Mutating a nanobody against a DUF124 domain-containing protein

The target, a DUF124 domain-containing protein from Reyranella sp.: MQYLGALRGEGTLVGSDGQSFGHVDYDIDGFVSHTKEVVGSGELQMPPEALDLAFGRTDLVLQTEGGLSLALRFSGKRLANGSGAAHVDITAGLPPRQKWRRR

The starting nanobody (both chains are numbered sequentially, with no antibody scheme): QVQLVESGGGLVQPGGSLRLSCVASGFTPSSYKGNWFRQAPGKEREFVAGVTQSGDHTYYADSVKGRFTVSRDDAKNTVYLQMNSLKPEDTGVYYCKRSLIRLRLELWGQGTQVTVSS

Modelled complex:
């Protein structure tokens, strides 16, 4: 996979039912896949209680302060007790490959 | 102070193997995943491999897939890159990167030189 760079910032995690899981800090690495799609892999940091409610849902979107709407899925295990960190894969909403260096 | 230190680089013949280490000091293991990058002279830095904090996900550049393995040892606060079947094209300075999301910090090591030559 060709590396595009990282997106870091703040946003709000929401579900398709309109439930907000509140403030999220994120750090996402972007890549071009073998099918030429832009995909992402990264980590969220959010309040542990909110993460407990959101973890495992498949309908989540991260709405960034920069105006992106990133469809995501949690991957891996729920991290250590009291942790607000979780790994995610970004399935849609990332900028096209040409725009990563313009941010 | 938080620091990342790479080690394990060197001169190796084509087909050889090296194991790189990236040791972190002075921060907690709740930080972001370990990534490896490399930069050959006159080229842009490129992604090589990454592993999640939990170790559940690994990713590889197409050019190294099947030859390189990234892993981690949380007890030693270390991320590894096992490089097998090395080629001259793998020559470059290898850097590790970690992101501390809670602190909004990105950390890079100083790099370790890998040279694959006959």
């Amino acid at each position: 996979m060709q590396y595009l760079g990282a997106l870091r910032g703040e946003g709000t995690l929401v579900g398709s039912d309109g439930q907000s899981f509140g403030h999220v800090d994120y750090d996402i690495d972007g890549f071009v896949s073998h099918t030429k799609e832009v995909v992402g892999s990264g980590e969220l940091q959010m309040p542990p209680e909110a993460l407990d409610l959101a973890f495992g849902r498949t309908d989540l979107v991260l709405q960034t302060e920069g105006g992106l709407s990133l469809a995501l899925r949690f991957s891996g295990k729920r991290l250590a007790n009291g942790s607000g960190a979780a790994h995610v894969d970004i399935t849609a909403g990332l900028p096209p490959r040409q725009k990563w260096r313009r941010r | 102070q938080v620091q990342l230190v790479e080690s394990g680089g060197g001169l190796v013949q084509p087909g050889g193997s090296l194991r790189l280490s990236c040791v972190a000091s002075g921060f907690t293991p709740s930080s972001y995943k370990g990534n490896w990058f490399r930069q050959a002279p006159g080229k842009e830095r490129e992604f090589v491999a990454g592993v999640t904090q939990s170790g559940d996900h690994t990713y590889y550049a197409d050019s190294v897939k099947g030859r390189f393995t990234v892993s981690r040892d949380d007890a030693k606060n270390t991320v590894y890159l096992q490089m097998n079947s090395l080629k001259p094209e793998d020559t470059g300075v290898y850097y590790c990167k970690r992101s501390l999301i809670r602190l909004r910090l990105e950390l890079w090591g100083q790099g370790t030189q890998v040279t694959v030559s006959s």

Every structure and binding effect here is computed, and none has been measured.

Does the nanobody fare better or worse with leucine in place of Thr52 and tyrosine in place of Ser54, CDR2 residues that rest against the target's His87 and Leu79, respectively? Neither: predicted binding is about equal, so the starting sequence remains the working design. The larger side chains keep those contacts and add the target's Glu43 and Ala85, but the binder's Arg104 stops nestling against the target's Glu10, perhaps offsetting the gain.

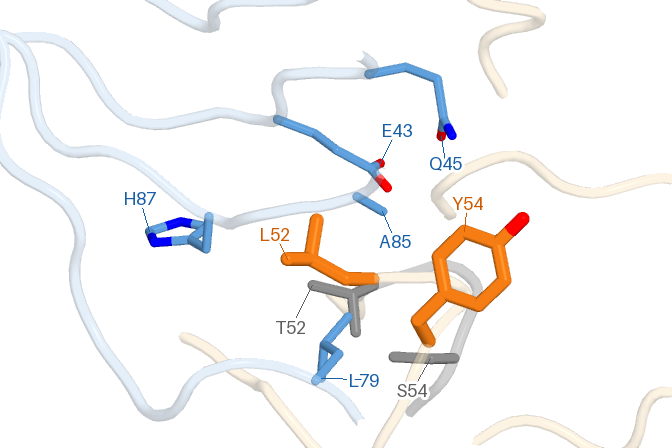
Leucine at 52 and tyrosine at 54 near the target's Glu43, Leu79, Ala85 and His87, with old side chains gray, new ones orange and target residues blue. These views use one predicted model apiece and draw its polar contacts as dashes; some don't hold up in repeat predictions, and the text doesn't count them.

Can a candidate match the working design with phenylalanine in place of Tyr32, which grazes the target's Glu43, and leucine in place of Tyr59, which lies against its His87? No, it is predicted to fall short. No reliable binding arrangement emerges, and losing the ring at 59 or either hydroxyl could be responsible.

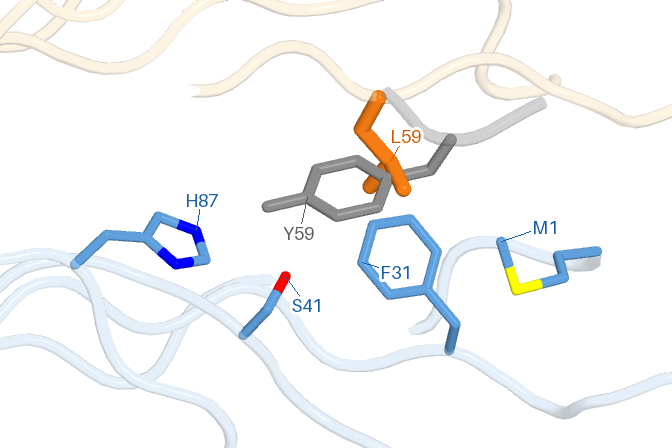
Leucine in place of Tyr59, with the target's Met1, Phe31, Ser41 and His87.

Which way does binding move with methionine in place of Gln53, aspartate in place of Ser54 and aspartate in place of Glu106? Gln53 brushes the target's Glu43 and Leu79, Ser54 meets its Leu79, and Glu106 forms a salt bridge with its Arg8. Predicted binding improves, and this becomes the working design. Met53 settles against the target's Glu43, Ala85 and Ala86, Asp54 skims its Gly76 and Lys77, and Asp106 keeps the bridge, though close to the like-charged target Asp27. Better nonpolar packing at 53 is a plausible reason, but the mutations share the credit.

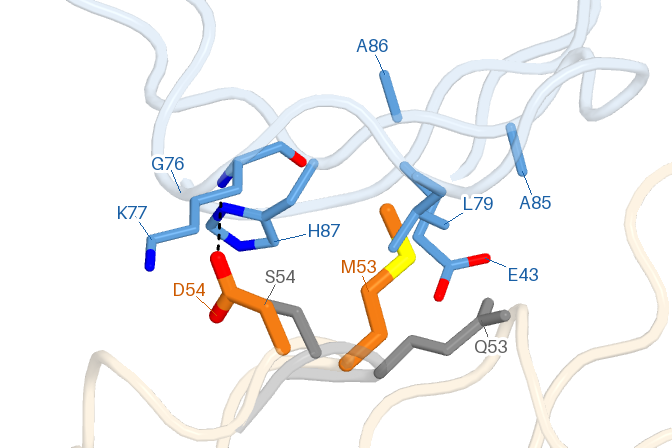
Methionine at 53 and aspartate at 54, with the target's Glu43, Gly76, Lys77, Ala85 and Ala86.

How is recognition affected by arginine in place of Tyr32, glycine in place of Asn35 and phenylalanine in place of Tyr59? The first two lightly touch the target's Glu43 and Asp29, while Tyr59 now lies against its Met1 and Ser41, hydrogen bonding to the serine. Recognition is predicted to suffer. Arg32 still only grazes Glu43, Gly35 makes no lasting contact, and Phe59 just brushes Met1. Losing the hydrogen bond may outweigh gains elsewhere, including a bridge from the binder's Asp56 to the target's Lys77.

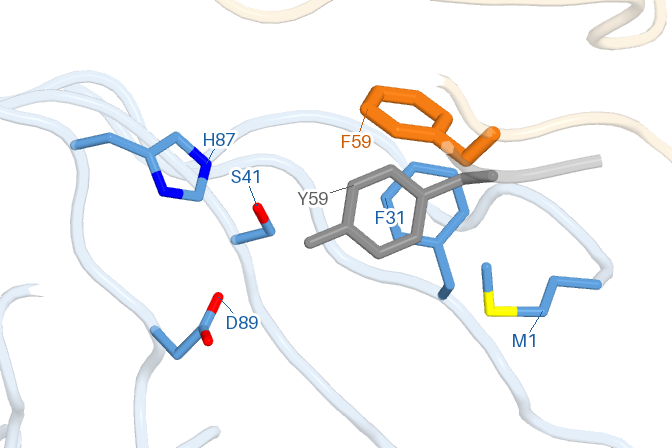
Phenylalanine in place of Tyr59, with the target's Met1, Phe31 and Ser41.

Would a candidate be preferred with leucine in place of Lys33, asparagine in place of Ser99 and glutamate in place of Arg102? Lys33 bridges to the target's Asp29, Ser99 skims its Arg8 and Asp27, and Arg102 leans on its Gln45. No, the working design is predicted to bind far better. The candidate cannot be placed reliably, possibly because it gives up two positive charges facing a largely acidic surface.

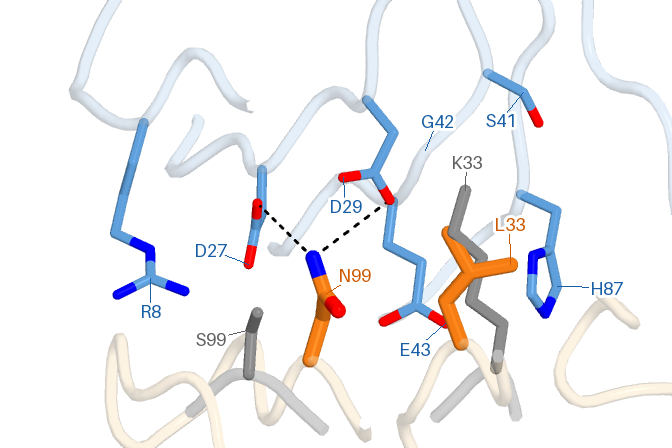
Leucine at 33 and asparagine at 99, with the target's Arg8, Asp27 and Asp29.

What should we expect from threonine in place of Tyr59, glutamate in place of Ser99 and threonine in place of Ile101? Tyr59 holds the target's Ser41, Ser99 borders its Asp27, and Ile101 covers its Asp25, Tyr26, Asp27 and Glu43. Binding is predicted to weaken greatly, leaving no dependable complex. Two well-packed side chains shrink, and the new acid may repel Asp27.

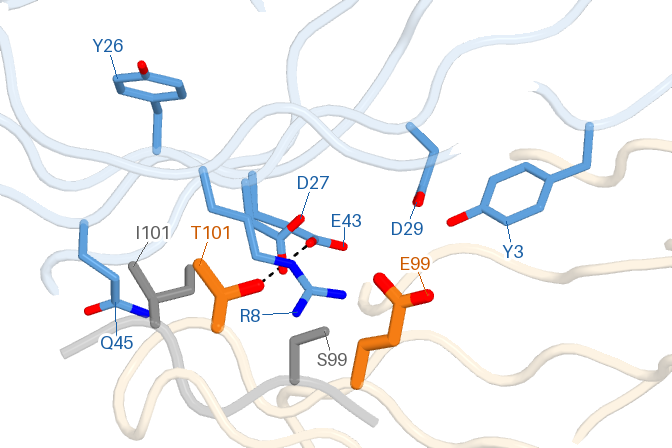
Threonine at 101 and glutamate at 99, with the target's Tyr26, Asp27 and Glu43.

Is binding better or worse with alanine in place of Ser31, arginine in place of Ile101 and leucine in place of Arg104? Ser31 grazes the target's Ala85, Ile101 spans its Asp25 to Asp27, and Arg104 bridges to its Glu10. Far worse, by prediction, and the binder's position is uncertain. Leucine cannot form the bridge, and arginine may fit poorly at 101 despite the surrounding acids.

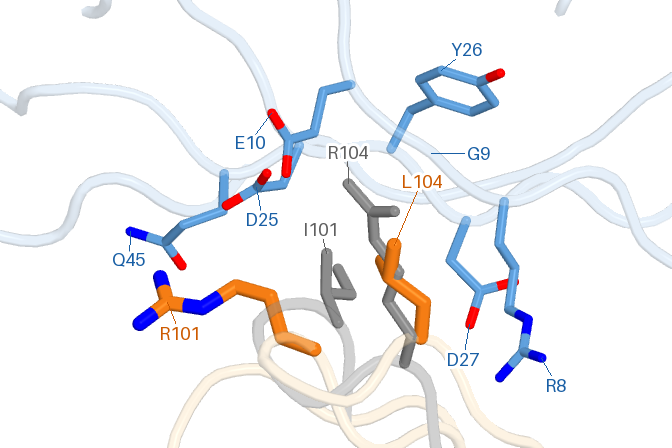
Arginine at 101 and leucine at 104, with the target's Glu10, Asp25, Tyr26 and Asp27.

Does a candidate hold its own with threonine in place of Ser30, which has no stable target contact, and glycine in place of Asp54, which skims the target's Gly76 and Lys77? No, it is predicted to fall far short, with no trustworthy placement. Such faint contacts do not explain so large a drop.

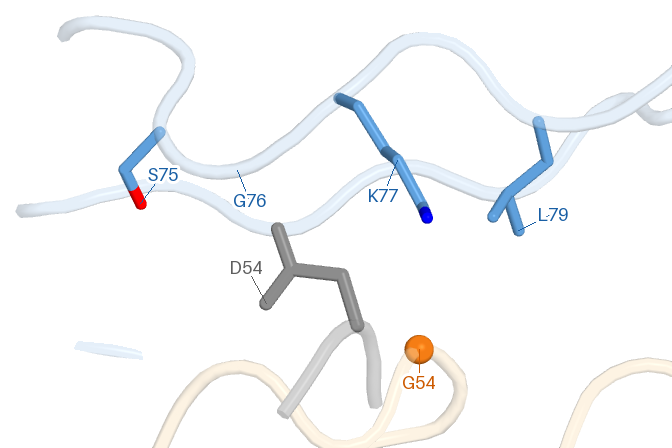
Glycine in place of Asp54, with the target's Gly76, Lys77 and Leu79.

In which direction does binding go with aspartate in place of Ile101, which covers the target's Asp25 to Asp27 and Glu43, and glutamate in place of Arg102, which meets its Gln45? The prediction is steeply downward, with no settled arrangement. Two more carboxylates beside a cluster of target acids probably cause repulsion.

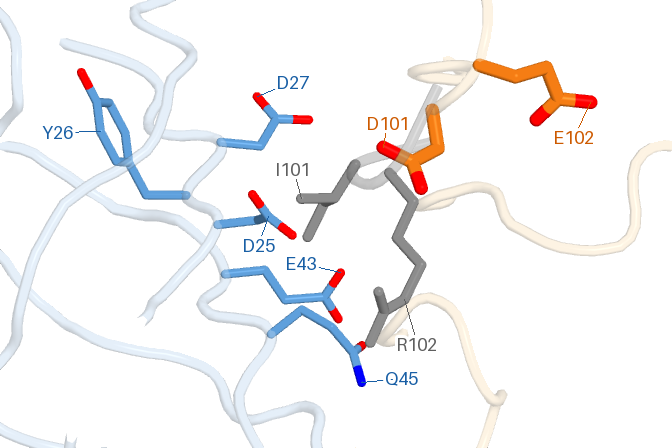
Aspartate at 101 and glutamate at 102, with the target's Asp25, Asp27, Glu43 and Gln45.

What happens to recognition with serine in place of Asp54, beside the target's Lys77, and glycine in place of Arg104, the partner of its Glu10? Predicted recognition suffers badly, and no convincing complex forms. The starting design docks with serine at 54, so suspicion falls more on glycine, which removes a salt bridge and may loosen CDR3.

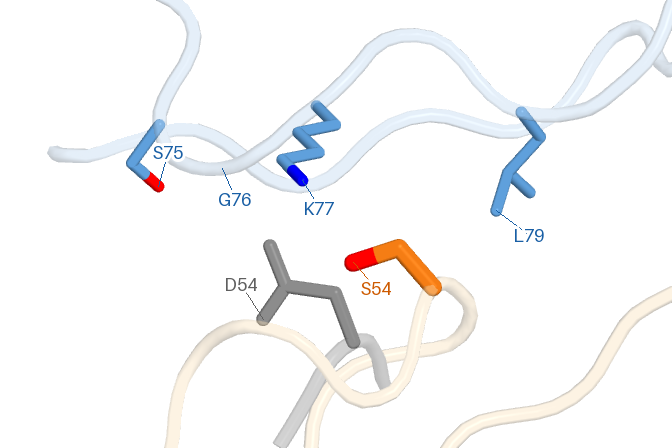
Serine in place of Asp54, with the target's Gly76, Lys77 and Leu79.

Is there a case for preferring methionine in place of Tyr59, which contacts the target's Met1 and Ser41, and lysine in place of Arg102, which rests on its Gln45? No, predicted binding is far weaker and the docking unresolved. Lysine preserves the charge, making the loss of tyrosine's ring and hydroxyl the likelier cause.

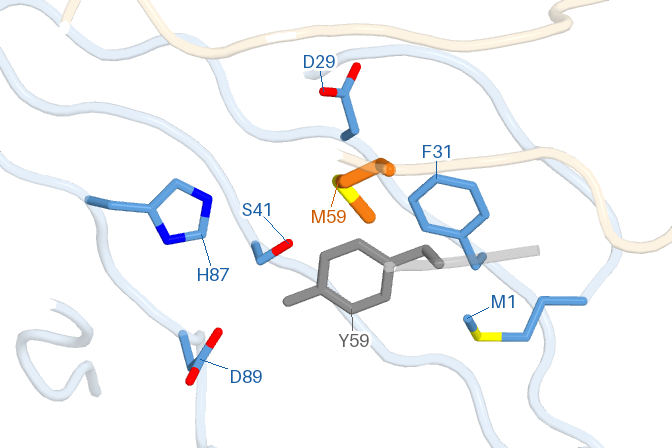
Methionine in place of Tyr59, with the target's Met1, Phe31 and Ser41.

What might arginine in place of Ser99, valine in place of Ile101 and glutamine in place of Asp106 do? Ser99 and Ile101 both adjoin the target's Asp27, and Asp106 bridges to its Arg8. They are predicted to weaken binding severely, leaving no credible fit. Arg99 may repel Arg8 just as that residue loses its acidic partner, and valine offers less packing surface.

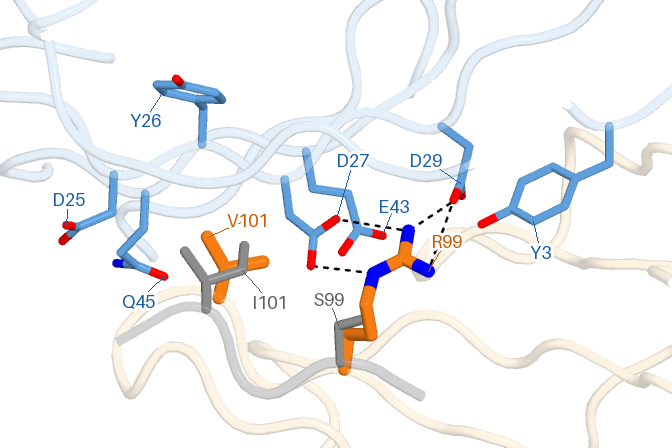
Valine at 101 and arginine at 99, with the target's Asp25, Tyr26, Asp27 and Glu43.

Is the binder better or worse off with proline in place of Asp54, near the target's Gly76 and Lys77, and phenylalanine in place of Arg104, which pairs with its Glu10? Much worse in the prediction, without a reliable placement. Both charge partners disappear, and proline may distort CDR2.

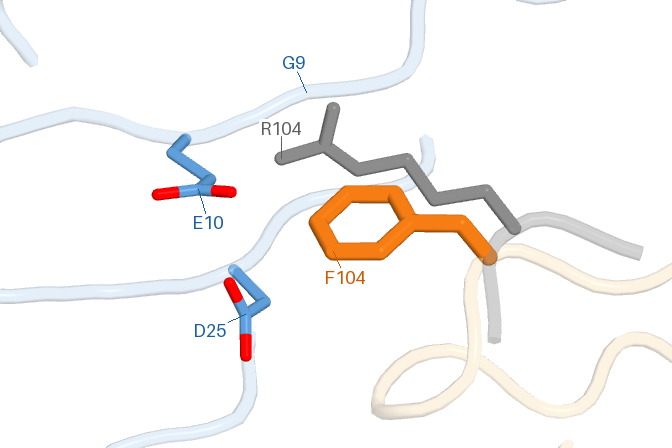
Phenylalanine in place of Arg104, with the target's Gly9, Glu10 and Asp25.

Does a candidate keep pace with leucine in place of Ser99, which brushes the target's Arg8 and Asp27, and histidine in place of Arg104, which bridges to its Glu10? No, predicted binding falls short. Leu99 rests on Asp27, His104 meets the target's Gly9, and the binder's Ile101 adds the target's Leu44 and Gln45. This packing apparently cannot repay the lost bridge.

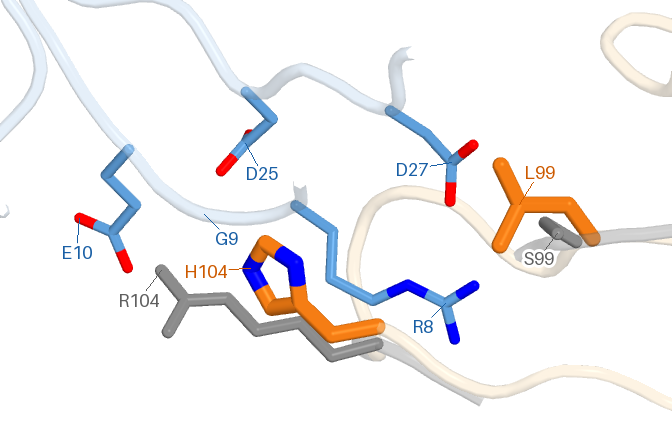
Histidine at 104 and leucine at 99, with the target's Gly9, Glu10 and Asp27.

Where does binding head with threonine in place of Ser99, histidine in place of Arg104 and serine in place of Asp106? Ser99 skims the target's Asp27, while the others bridge to its Glu10 and Arg8. Downward, as modelled. Thr99 lies against Asp27, His104 contacts the target's Gly9, Glu10 and Asp25, and hydrogen bonds join His104 to Asp25 and Ser106 to Arg8. They seem poor substitutes for two salt bridges.

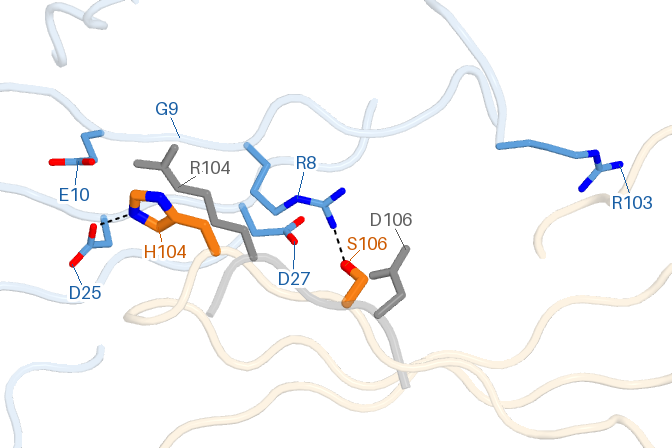
Histidine at 104 and serine at 106, with the target's Arg8, Glu10 and Asp25.

How well is the target recognised with arginine in place of Tyr32, which grazes its Glu43, and serine in place of Asp106, which pairs with its Arg8? Far less well, by prediction, with no clear binding arrangement. The lost bridge may contribute, but each mutation appears in an earlier candidate that still docks, so the severity is unexplained.

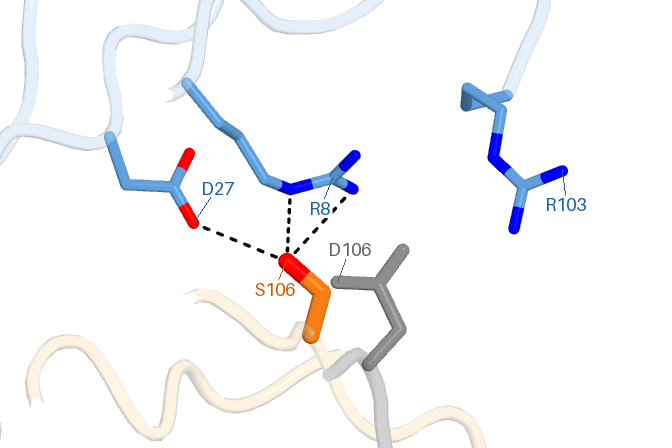
Serine in place of Asp106, with the target's Arg8 and Asp27.

Should we prefer arginine in place of Lys33, the partner of the target's Asp29, and aspartate in place of Ser99, next to its Arg8 and Asp27? No, the working design is predicted to bind much better, and the candidate's position is unresolved. Asp99 may repel Asp27, or the bulkier arginine may not fit at 33.

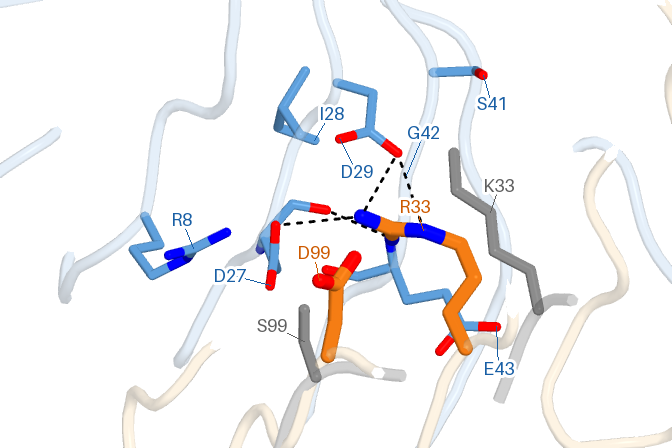
Arginine at 33 and aspartate at 99, with the target's Arg8, Asp27 and Asp29.

What would you expect from leucine in place of Met53, which sits against the target's Glu43, Ala85 and Ala86, and proline in place of Ser99, which brushes its Arg8 and Asp27? Predicted binding strengthens greatly, and both mutations join the working design. Leu53 fits among the target's Glu43, Leu79, Ala86 and His87, and Pro99 rests on Asp27. The binder's Glu44, Asp56 and His57 also gain contacts with the target's Arg102, Lys77 and Ser75, respectively. Leucine may fill its site better, and proline may stiffen CDR3, since leucine and threonine at 99 also reach Asp27 in poorer candidates. Neither mutation is tested alone.

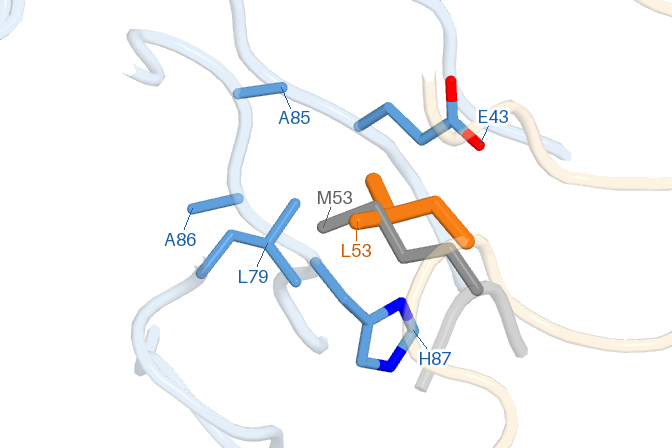
Leucine in place of Met53, with the target's Glu43, Leu79, Ala86 and His87.

That candidate is the best overall, with a confidently modelled interface and far better predicted binding than the start. It carries Leu53, Asp54, Pro99 and Asp106: QVQLVESGGGLVQPGGSLRLSCVASGFTPSSYKGNWFRQAPGKEREFVAGVTLDGDHTYYADSVKGRFTVSRDDAKNTVYLQMNSLKPEDTGVYYCKRPLIRLRLDLWGQGTQVTVSS

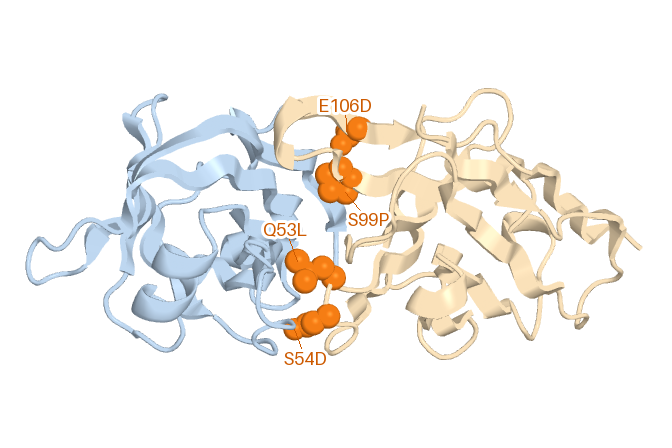
The final complex, with the target pale blue, the binder pale orange and side chains that differ from the start as orange spheres.

What does this target want from a binder? The predictions favor matched charges: Lys33 for the target's Asp29, Arg104 for its Glu10, an acid at 106 for its Arg8, and Asp54 and Asp56 by its Lys77. They also favor close nonpolar packing, with leucine at 53 by the target's Leu79 and Ala86, and Pro99 and Ile101 over its strand around Asp27. Tyrosine at 59 supplies both a ring and a hydrogen bond to the target's Ser41. They disfavor charged residues at 99 or 101, acid at 102, and giving up Tyr59 or the salt bridges at 33, 104 and 106. Because every candidate combines mutations, each of these preferences remains an inference.